Interviewer: What is the target?

Designer: A DUF6932 family protein from Halomonadaceae. The sequence may cover just one domain.

Interviewer: And the site?

Designer: A mostly helical surface, where the target's acidic E7, E21, E28, D31 and E32 accompany hydrophobic L24, V27 and F129. No experimental measurements are involved; all structures and binding effects are computational predictions.

Interviewer: The target sequence is: MNISEFELTYVKNAHRLALFEAFLKFVEKADEYLHPYQLAVYGSFITNKPSPGDIDVILQGFVRKDKWDEYSPSILRLDGPIHVKPFITMSMDDVYHLKPIDNVIKNFSNTEENKLRYFDIASYVQITF

The starting nanobody, numbered sequentially rather than by an antibody scheme, is: QVQLQESGGGTVQPGGSLKLSCSAAPENTRSIYNMGWFRQAPGQEREFVAGIRRYIARTYYADSVKGRFTISRDNAMNAVYLQMNSVKAEDTAVYYCAAAVGFSSLGSEDGEYYWGQGTQVTVSS

Structure prediction before any mutation:
């Protein structure tokens, strides 16, 4: 689903629009530091809940070589309504391969905390750019 | 399609100042993440000048204009501006407003852009 289709589908009220604009700010920051990257949205924002508390994001990407000196994990760990599970790599290689998003979700789902919560991320939306 | 409209070009003396403006159509503003300026002198390739991101508002410049040019934006007016100070003869060019397709930074090799029609800046004594 592209970003415009995602907006039309899920941004149905003023509360959700405020979250979505915070999400766009997050994506702009991710794009500044990462190439290639992919992301998926999960949790209550992709449901019919009128006032979700946040947007939950799975982000996989490679740090741009010209950003290695600036990059730290805290750059993408934003305080606020965007909750990110990052899978970020710094690689010397010129060719990058993003893992299928389902494999990234498996790694997230296998944490001890997620197992204890009966957590199911089978419902997610991958956003294409 | 994104529509961009430039204004503010003209003739300026060396060491002088000029301000360029570019506006985007209101219905397209949320989908425009990177805007800025390129320029092209006669017989030269088009080159990146300055860019600004929409939401984080980060500015970035070609080395040839750092410290002399300032890019800014007005979110309410859906506009970006290029303040050109301490202009030099080598700044003479057609200046193009540009908007990147998607989130790409301006000047990336595989970037795709929407373009304005261009505005002439001439630096002459």
């Amino acid at each position: 689903m592209n970003i415009s289709e995602f907006e039309l589908t899920y941004v149905k009220n003023a509360h959700r629009l405020a979250l979505f604009e915070a999400f766009l700010k997050f994506v702009e920051k991710a794009d500044e530091y990462l190439h290639p990257y992919q992301l998926a949205v999960y949790g209550s924002f992709i449901t019919n809940k009128p006032s979700p508390g946040d947007i939950d994001v799975i982000l996989q990407g490679f740090v741009r070589k010209d950003k290695w000196d600036e990059y730290s994990p805290s750059i993408l760990r934003l305080d606020g309504p965007i909750h990110v599970k990052p899978f970020i790599t710094m690689s010397m290689d010129d060719v990058y391969h993003l893992k299928p998003i389902d494999n990234v979700i498996k790694n997230f789902s296998n944490t001890e905390e997620n197992k204890l919560r009966y957590f199911d991320i089978a419902s997610y939306v991958q956003i294409t750019f | 399609q994104v529509q961009l409209q430039e204004s503010g070009g003209g003739t300026v003396q060396p060491g002088g100042s000029l301000k360029l403006s570019c506006s985007a159509a209101p219905e397209n503003t949320r989908s425009i993440y990177n805007m800025g300026w390129f320029r092209q002198a006669p017989g030269q390739e088009r080159e990146f000048v300055a860019g600004i991101r929409r939401y984080i508002a980060r500015t970035y410049y070609a080395d040839s204009v750092k410290g002399r040019f300032t890019i800014s934006r007005d979110n309410a007016m859906n506009a970006v501006y290029l303040q050109m100070n301490s202009v030099k003869a080598e700044d003479t060019a057609v200046y193009y407003c540009a908007a990147a397709v998607g989130f790409s930074s301006l000047g990336s090799e595989d970037g795709e852009y929407y373009w304005g029609q261009g505005t002439q800046v001439t630096v002459s004594s």

Is this binder improved by N28→L, R58→K and F103→V? Its N28 has no steady contact, R58 forms a salt bridge with target E32, and F103 rests on target V27, E28, D31 and F129.

Designer: It appears so, with a large predicted gain, making this the parent sequence for subsequent mutations. V103 keeps the same partners, K58 only grazes E32, and L28 makes no steady contact. Binder R53 gains a salt bridge to target E32. The smaller valine may let the loops settle better, but no mutation is isolated.

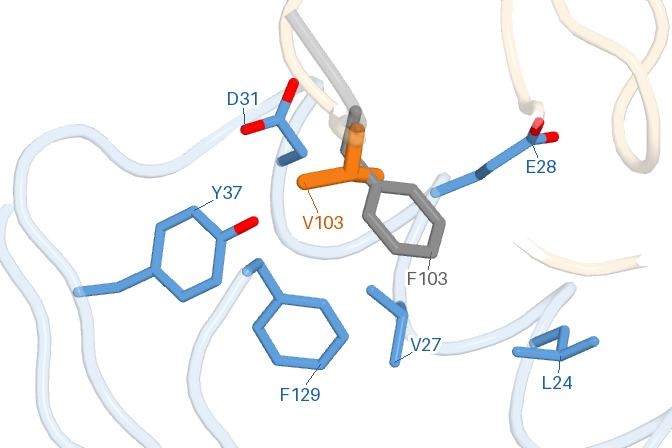
F103→V near target V27 and F129, with the old side chain gray, the new one orange and target residues blue. Throughout, dashed lines are the polar contacts of just the one model drawn; only those that persist from model to model count as bonds in the text.

Interviewer: Help me understand how R30→H, I56→H, V103→N and S104→E affect recognition. R30 pairs with target E7, I56 lies against K25 and E28, V103 covers the V27 patch, and S104 brushes D31.

Designer: Predicted recognition suffers badly, and no reliable binding pose emerges. Losing a positive charge and adding a negative one probably suits this acidic surface poorly.

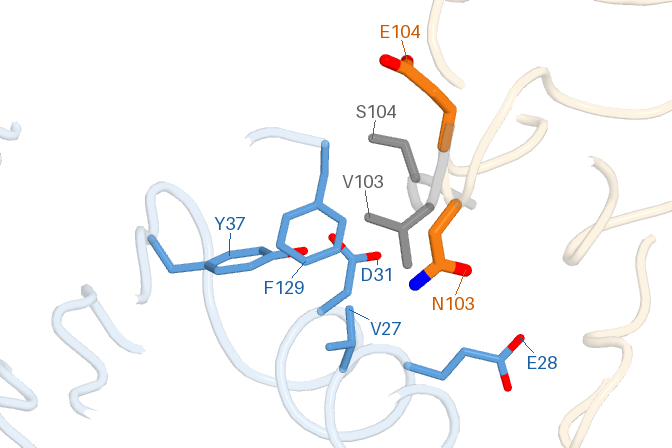
V103→N and S104→E overlaid on the parent pose, near target V27 and D31.

Interviewer: Does a variant with R30→K, Y33→H and R53→E retain less affinity? Besides R30's bridge to target E7, Y33 touches L24 and E28, and R53 pairs with D31 and E32.

Designer: Yes, far less is predicted, with no convincing pose. Glutamate at binder position 53 would face two acids, so repulsion is plausible.

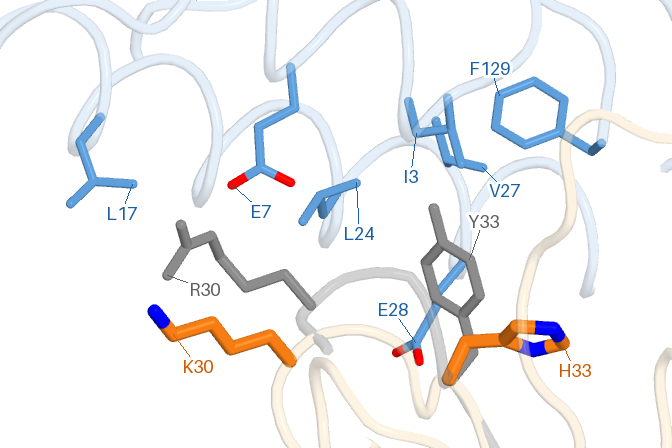
Y33→H and R30→K overlaid on the parent pose, near target E7 and L24.

Interviewer: Your verdict on Y33→E, Y60→F and S104→T: tighter, looser or the same? Y33 rests on target L24 and E28, Y60 hydrogen-bonds to E32, and S104 grazes D31.

Designer: Much looser, the prediction says, and the placement is uncertain. Phenylalanine lacks the hydroxyl for that hydrogen bond, and glutamate seems a poor substitute for a ring beside leucine and an acid.

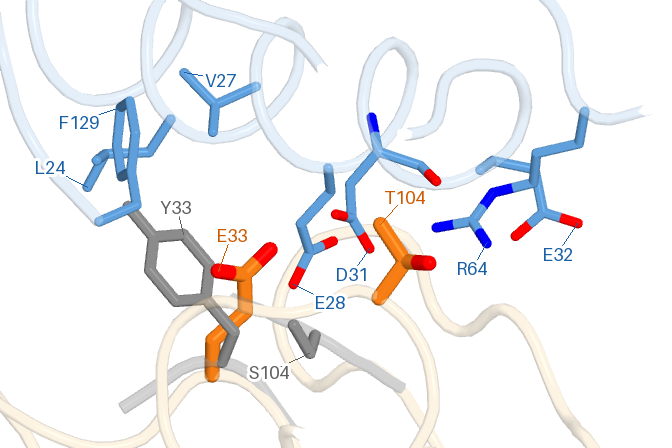
Y33→E and S104→T overlaid on the parent pose, near target L24, E28 and D31.

Interviewer: Suppose I order Y55→A with S105→L. Y55 lies against target L24, K25 and E28, with a backbone hydrogen bond to E28, while S105 skims D31. Better or worse?

Designer: Better; predicted binding improves, and this becomes the parent sequence. A55 keeps the backbone bond and still touches L24 and K25, while L105 only skims D31. Binder R30 shifts from target L17 and L24 toward E7, L8 and the V11 backbone. Removing the ring may let the nanobody reseat, though leucine could contribute.

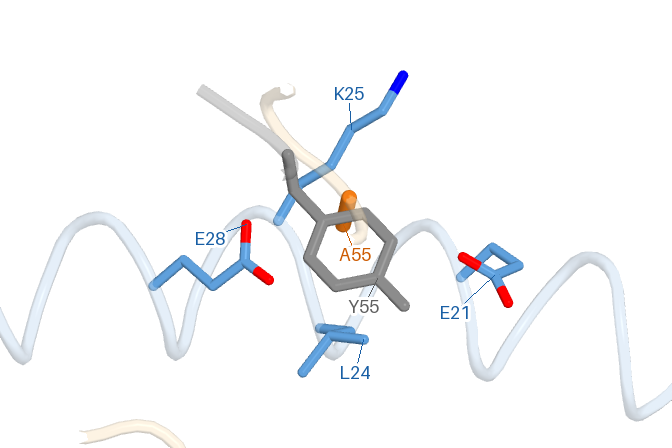
Y55→A near target L24, K25 and E28.

Interviewer: Do S31→T, R53→L and L105→Y improve it? S31 brushes target S4, R53 touches E28 and pairs with D31, and L105 grazes D31.

Designer: It appears not; predicted binding worsens sharply. L53 still touches E28 but cannot form the salt bridge, a likely cost that a new hydrogen bond from binder S104 to D31 doesn't offset. T31 and Y105 stay marginal.

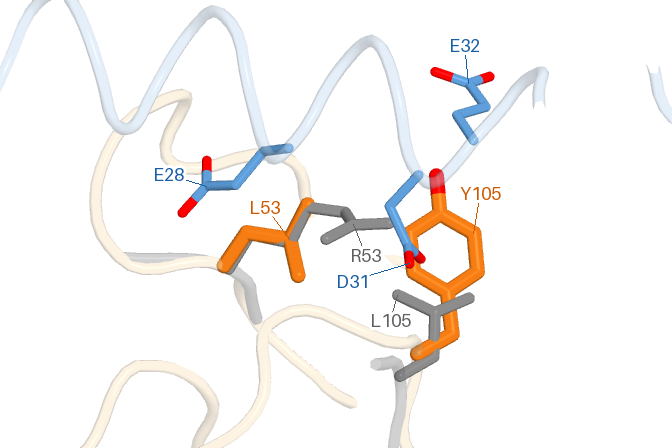
R53→L and L105→Y near target E28, D31 and E32.

Interviewer: What happens to recognition with R53→G, A55→V, I56→S and E112→Y? R53 pairs with target D31, A55 and I56 touch K25 and bond to E28 through the backbone, and E112 has no steady partner.

Designer: It suffers greatly in the prediction, leaving no dependable pose. The missing arginine is again a suspect, but four simultaneous mutations obscure the cause.

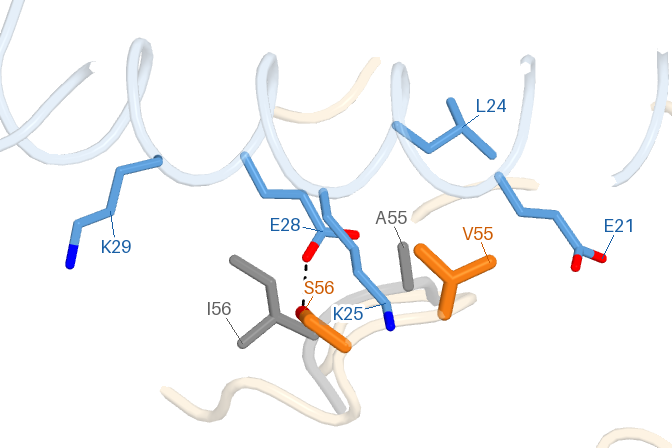
A55→V and I56→S near target L24, K25 and E28.

Interviewer: Is less affinity retained with R53→K and K58→R? These residues bridge to target D31 and E32, respectively.

Designer: Yes, much less is predicted, with no clear pose despite the unchanged charge. The starting design accommodates R58, so suspicion falls on position 53, where arginine's reach and broad hydrogen-bonding tip may matter.

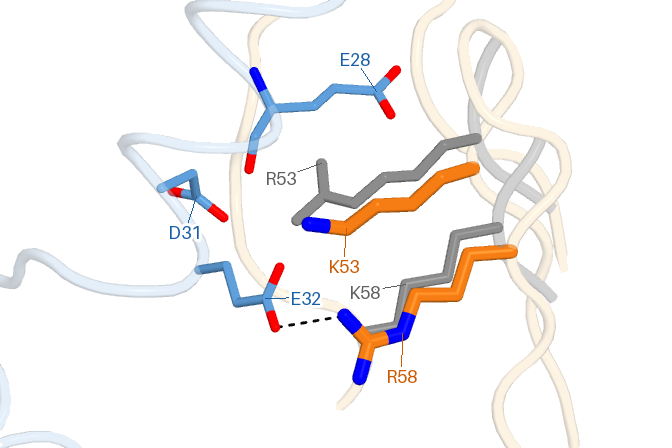
R53→K and K58→R near target D31 and E32.

Interviewer: Tighter, looser or the same for Y33→H and V103→T? Y33 now touches target I3, S4, F20 and L24, and hydrogen-bonds to E7 and the I3 backbone. V103 meets I3, V27, E28, D31 and F129.

Designer: Predicted to be far looser, without a settled pose. Both mutations put more polar groups against hydrophobic residues, and histidine probably cannot reproduce tyrosine's hydrogen bonds.

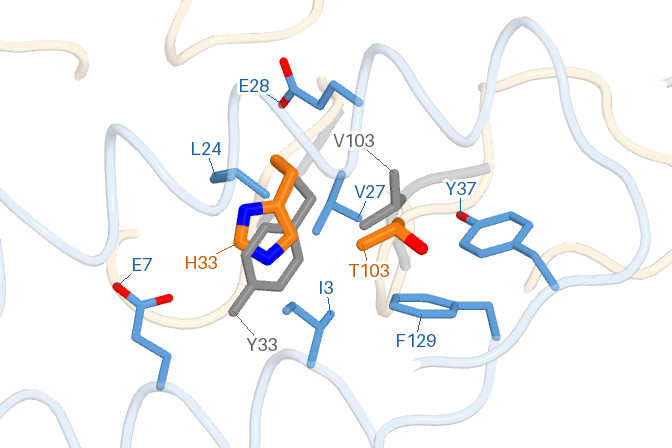
V103→T and Y33→H overlaid on the parent pose, near target I3, L24 and V27.

Interviewer: Would ordering S31→D, R54→H and A55→E get me better or worse binding? S31 skims target S4, R54 bridges to E7 and E21, and A55 touches L24 and K25.

Designer: Much worse, as modelled, and no pose is trustworthy. Giving up two salt bridges while adding two acids likely works against this negative surface.

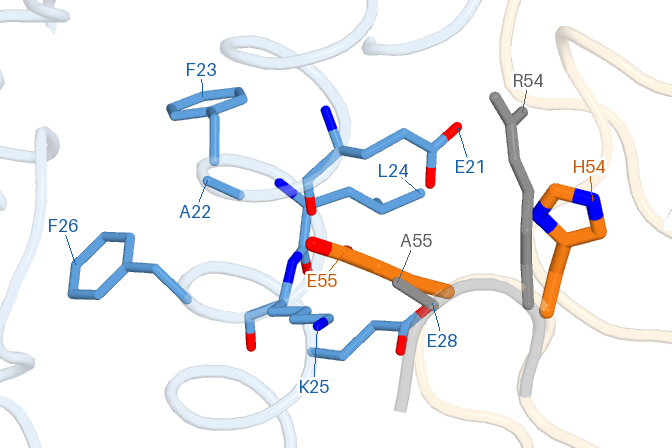
A55→E and R54→H overlaid on the parent pose, near target E21, L24 and E28.

Interviewer: Is the binder improved by S31→R and A55→L? S31 scarcely reaches target S4, and A55 sits against L24 and K25.

Designer: It appears not; predicted binding falls steeply, with no firm placement. Crowding is possible, but the larger tyrosine fits at position 55 in earlier designs, so size alone doesn't explain it.

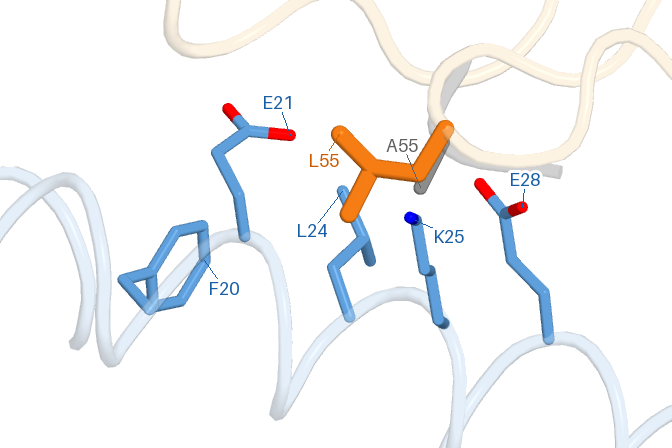
A55→L overlaid on the parent pose, near target L24 and K25.

Interviewer: How would I56→L, S104→Y and L105→N affect recognition? I56 leans on target K25 and E28; the other two just brush D31.

Designer: Predicted recognition suffers severely, and the pose is unresolved. The old contacts offer no clear explanation.

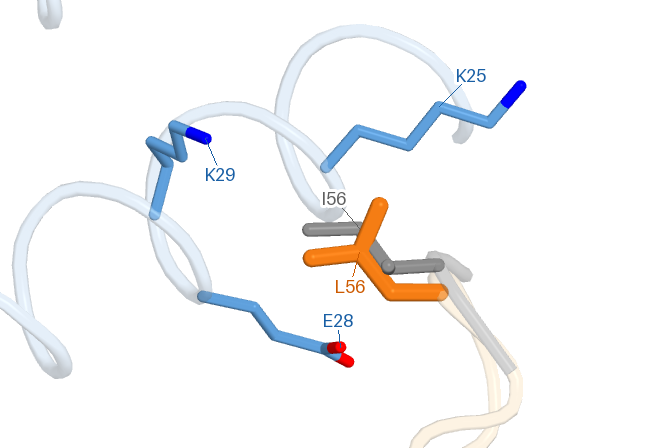
I56→L near target K25, E28 and K29.

Interviewer: Do R30→H and I56→W leave less affinity? R30 pairs with target E7 and bonds to the E7 and V11 backbone, while I56 touches K25 and E28.

Designer: Yes, far less is expected, and the nanobody docks differently. H30 grazes target P73, while W56 meets target D54 and H83. Histidine, shorter and mostly neutral, probably cannot supply arginine's anchor at the original site.

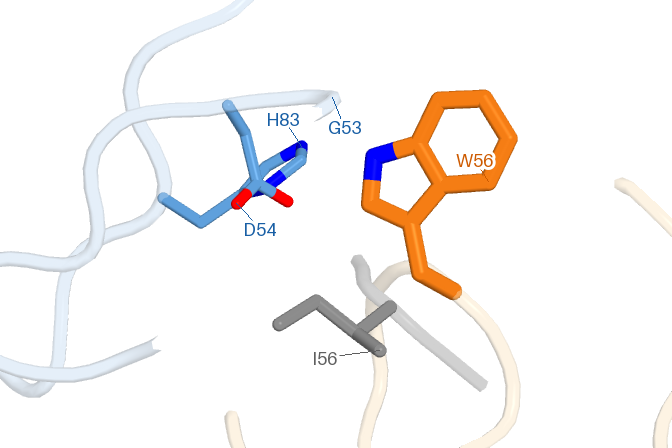
I56→W near target D54 and H83, with the parent overlaid on the variant's pose.

Interviewer: What is the verdict on R54→K, V103→I and S104→N? R54 pairs with target E7 and E21, V103 covers the V27 patch, and S104 skims D31.

Designer: Much looser by prediction, with no credible pose, although the mutations look conservative. Lysine may be unable to span both glutamates as arginine does.

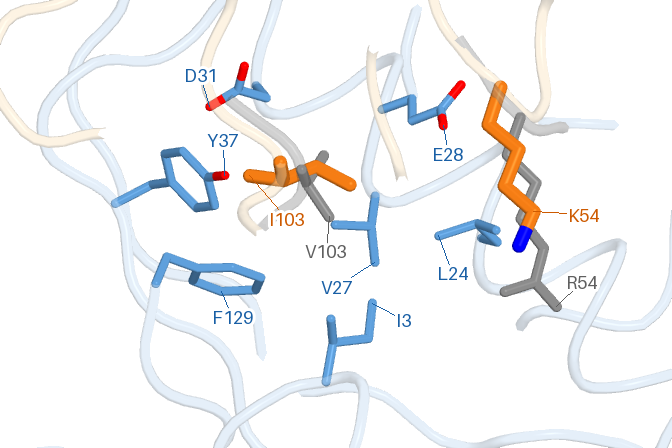
V103→I and R54→K near target L24, V27 and F129.

Interviewer: I'm considering ordering I56→R, K58→R and S104→R. I56 touches target K25 and E28, K58 pairs with E32, and S104 grazes D31. Better or worse?

Designer: Worse; predicted binding drops and the pose changes. R56 pairs with target D54, R58 touches target D120, and R104 bonds backbone to backbone with target I88 but sits near the like-charged R117. Extra arginines may simply favor other acidic patches.

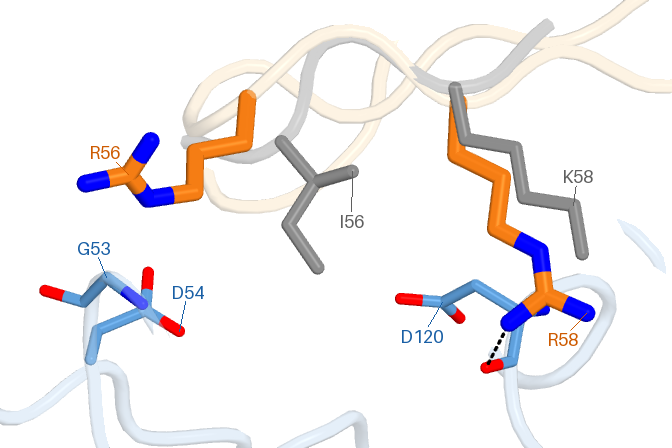
I56→R and K58→R near target D54 and D120, with the parent overlaid on the variant's pose.

Interviewer: Do I56→S, V101→N, G102→S and S104→R improve the binder? I56 rests on target K25 and E28, V101 brushes I3 and S4, G102 has no steady contact, and S104 skims D31.

Designer: It appears so; predicted binding improves, and this becomes the parent sequence. S56 keeps the backbone bond to E28 and adds another hydrogen bond to it, while R104 bonds to the target's F129 backbone. N101 and S102 make little or no contact. The new bonds may explain the gain, but I56→S and S104→R each also occur in losing trials, so context matters.

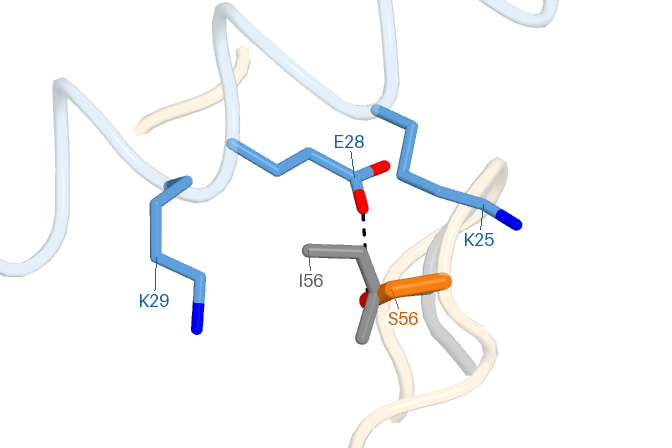
I56→S near target K25, E28 and K29.

Interviewer: And recognition with Y33→A, R54→W, K58→M and R104→I? Y33 sits among target I3, F20 and L24, R54 bridges to E7 and E21, K58 pairs with E32, and R104 bonds to F129.

Designer: It suffers heavily in the prediction, and no pose stands out. Three positive charges and a well-packed ring disappear together, probably removing several anchors.

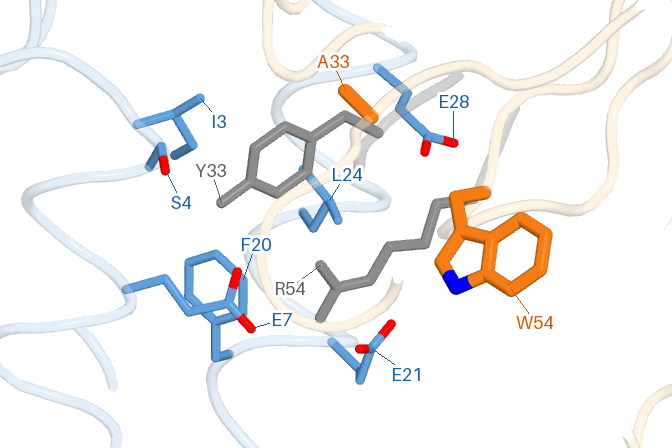
Y33→A and R54→W overlaid on the parent pose, near target E7, E21 and L24.

Interviewer: Which design is best overall?

Designer: The one carrying N28→L, Y55→A, I56→S, R58→K, V101→N, G102→S, F103→V, S104→R and S105→L. It has a confidently modelled interface and is predicted to bind far better than the start.

Its sequence is: QVQLQESGGGTVQPGGSLKLSCSAAPELTRSIYNMGWFRQAPGQEREFVAGIRRASAKTYYADSVKGRFTISRDNAMNAVYLQMNSVKAEDTAVYYCAAANSVRLLGSEDGEYYWGQGTQVTVSS

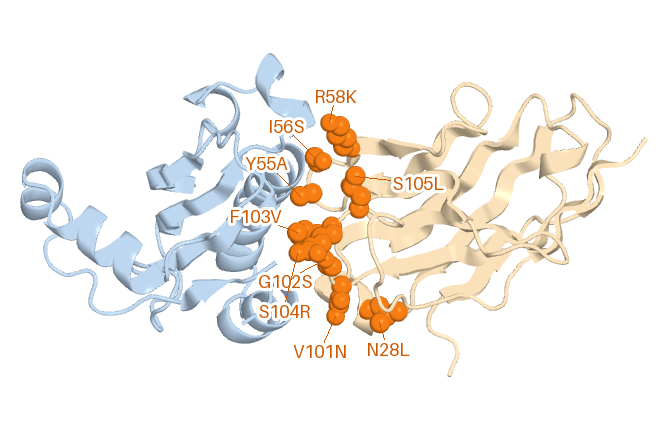
The final complex, with the target pale blue, the binder pale orange and side chains that differ from the start as orange spheres.

Interviewer: What does this target want from a binder?

Designer: The predictions favor precisely placed positive charges: binder R30 at target E7, R54 at E7 and E21, R53 at D31, and K58 at E32. They also favor tyrosine at binder position 33, packing against target I3, F20 and L24 while hydrogen-bonding, and compact, hydrophobic V103 against V27 and F129. Small A55 and S56 suit the stretch around target E28, and R104 can reach the F129 backbone.

They disfavor adding acids, making position 103 polar, and replacing Y33, R30, R53 or R54, even when lysine preserves an arginine's charge. Because every trial combines mutations, each preference remains an inference.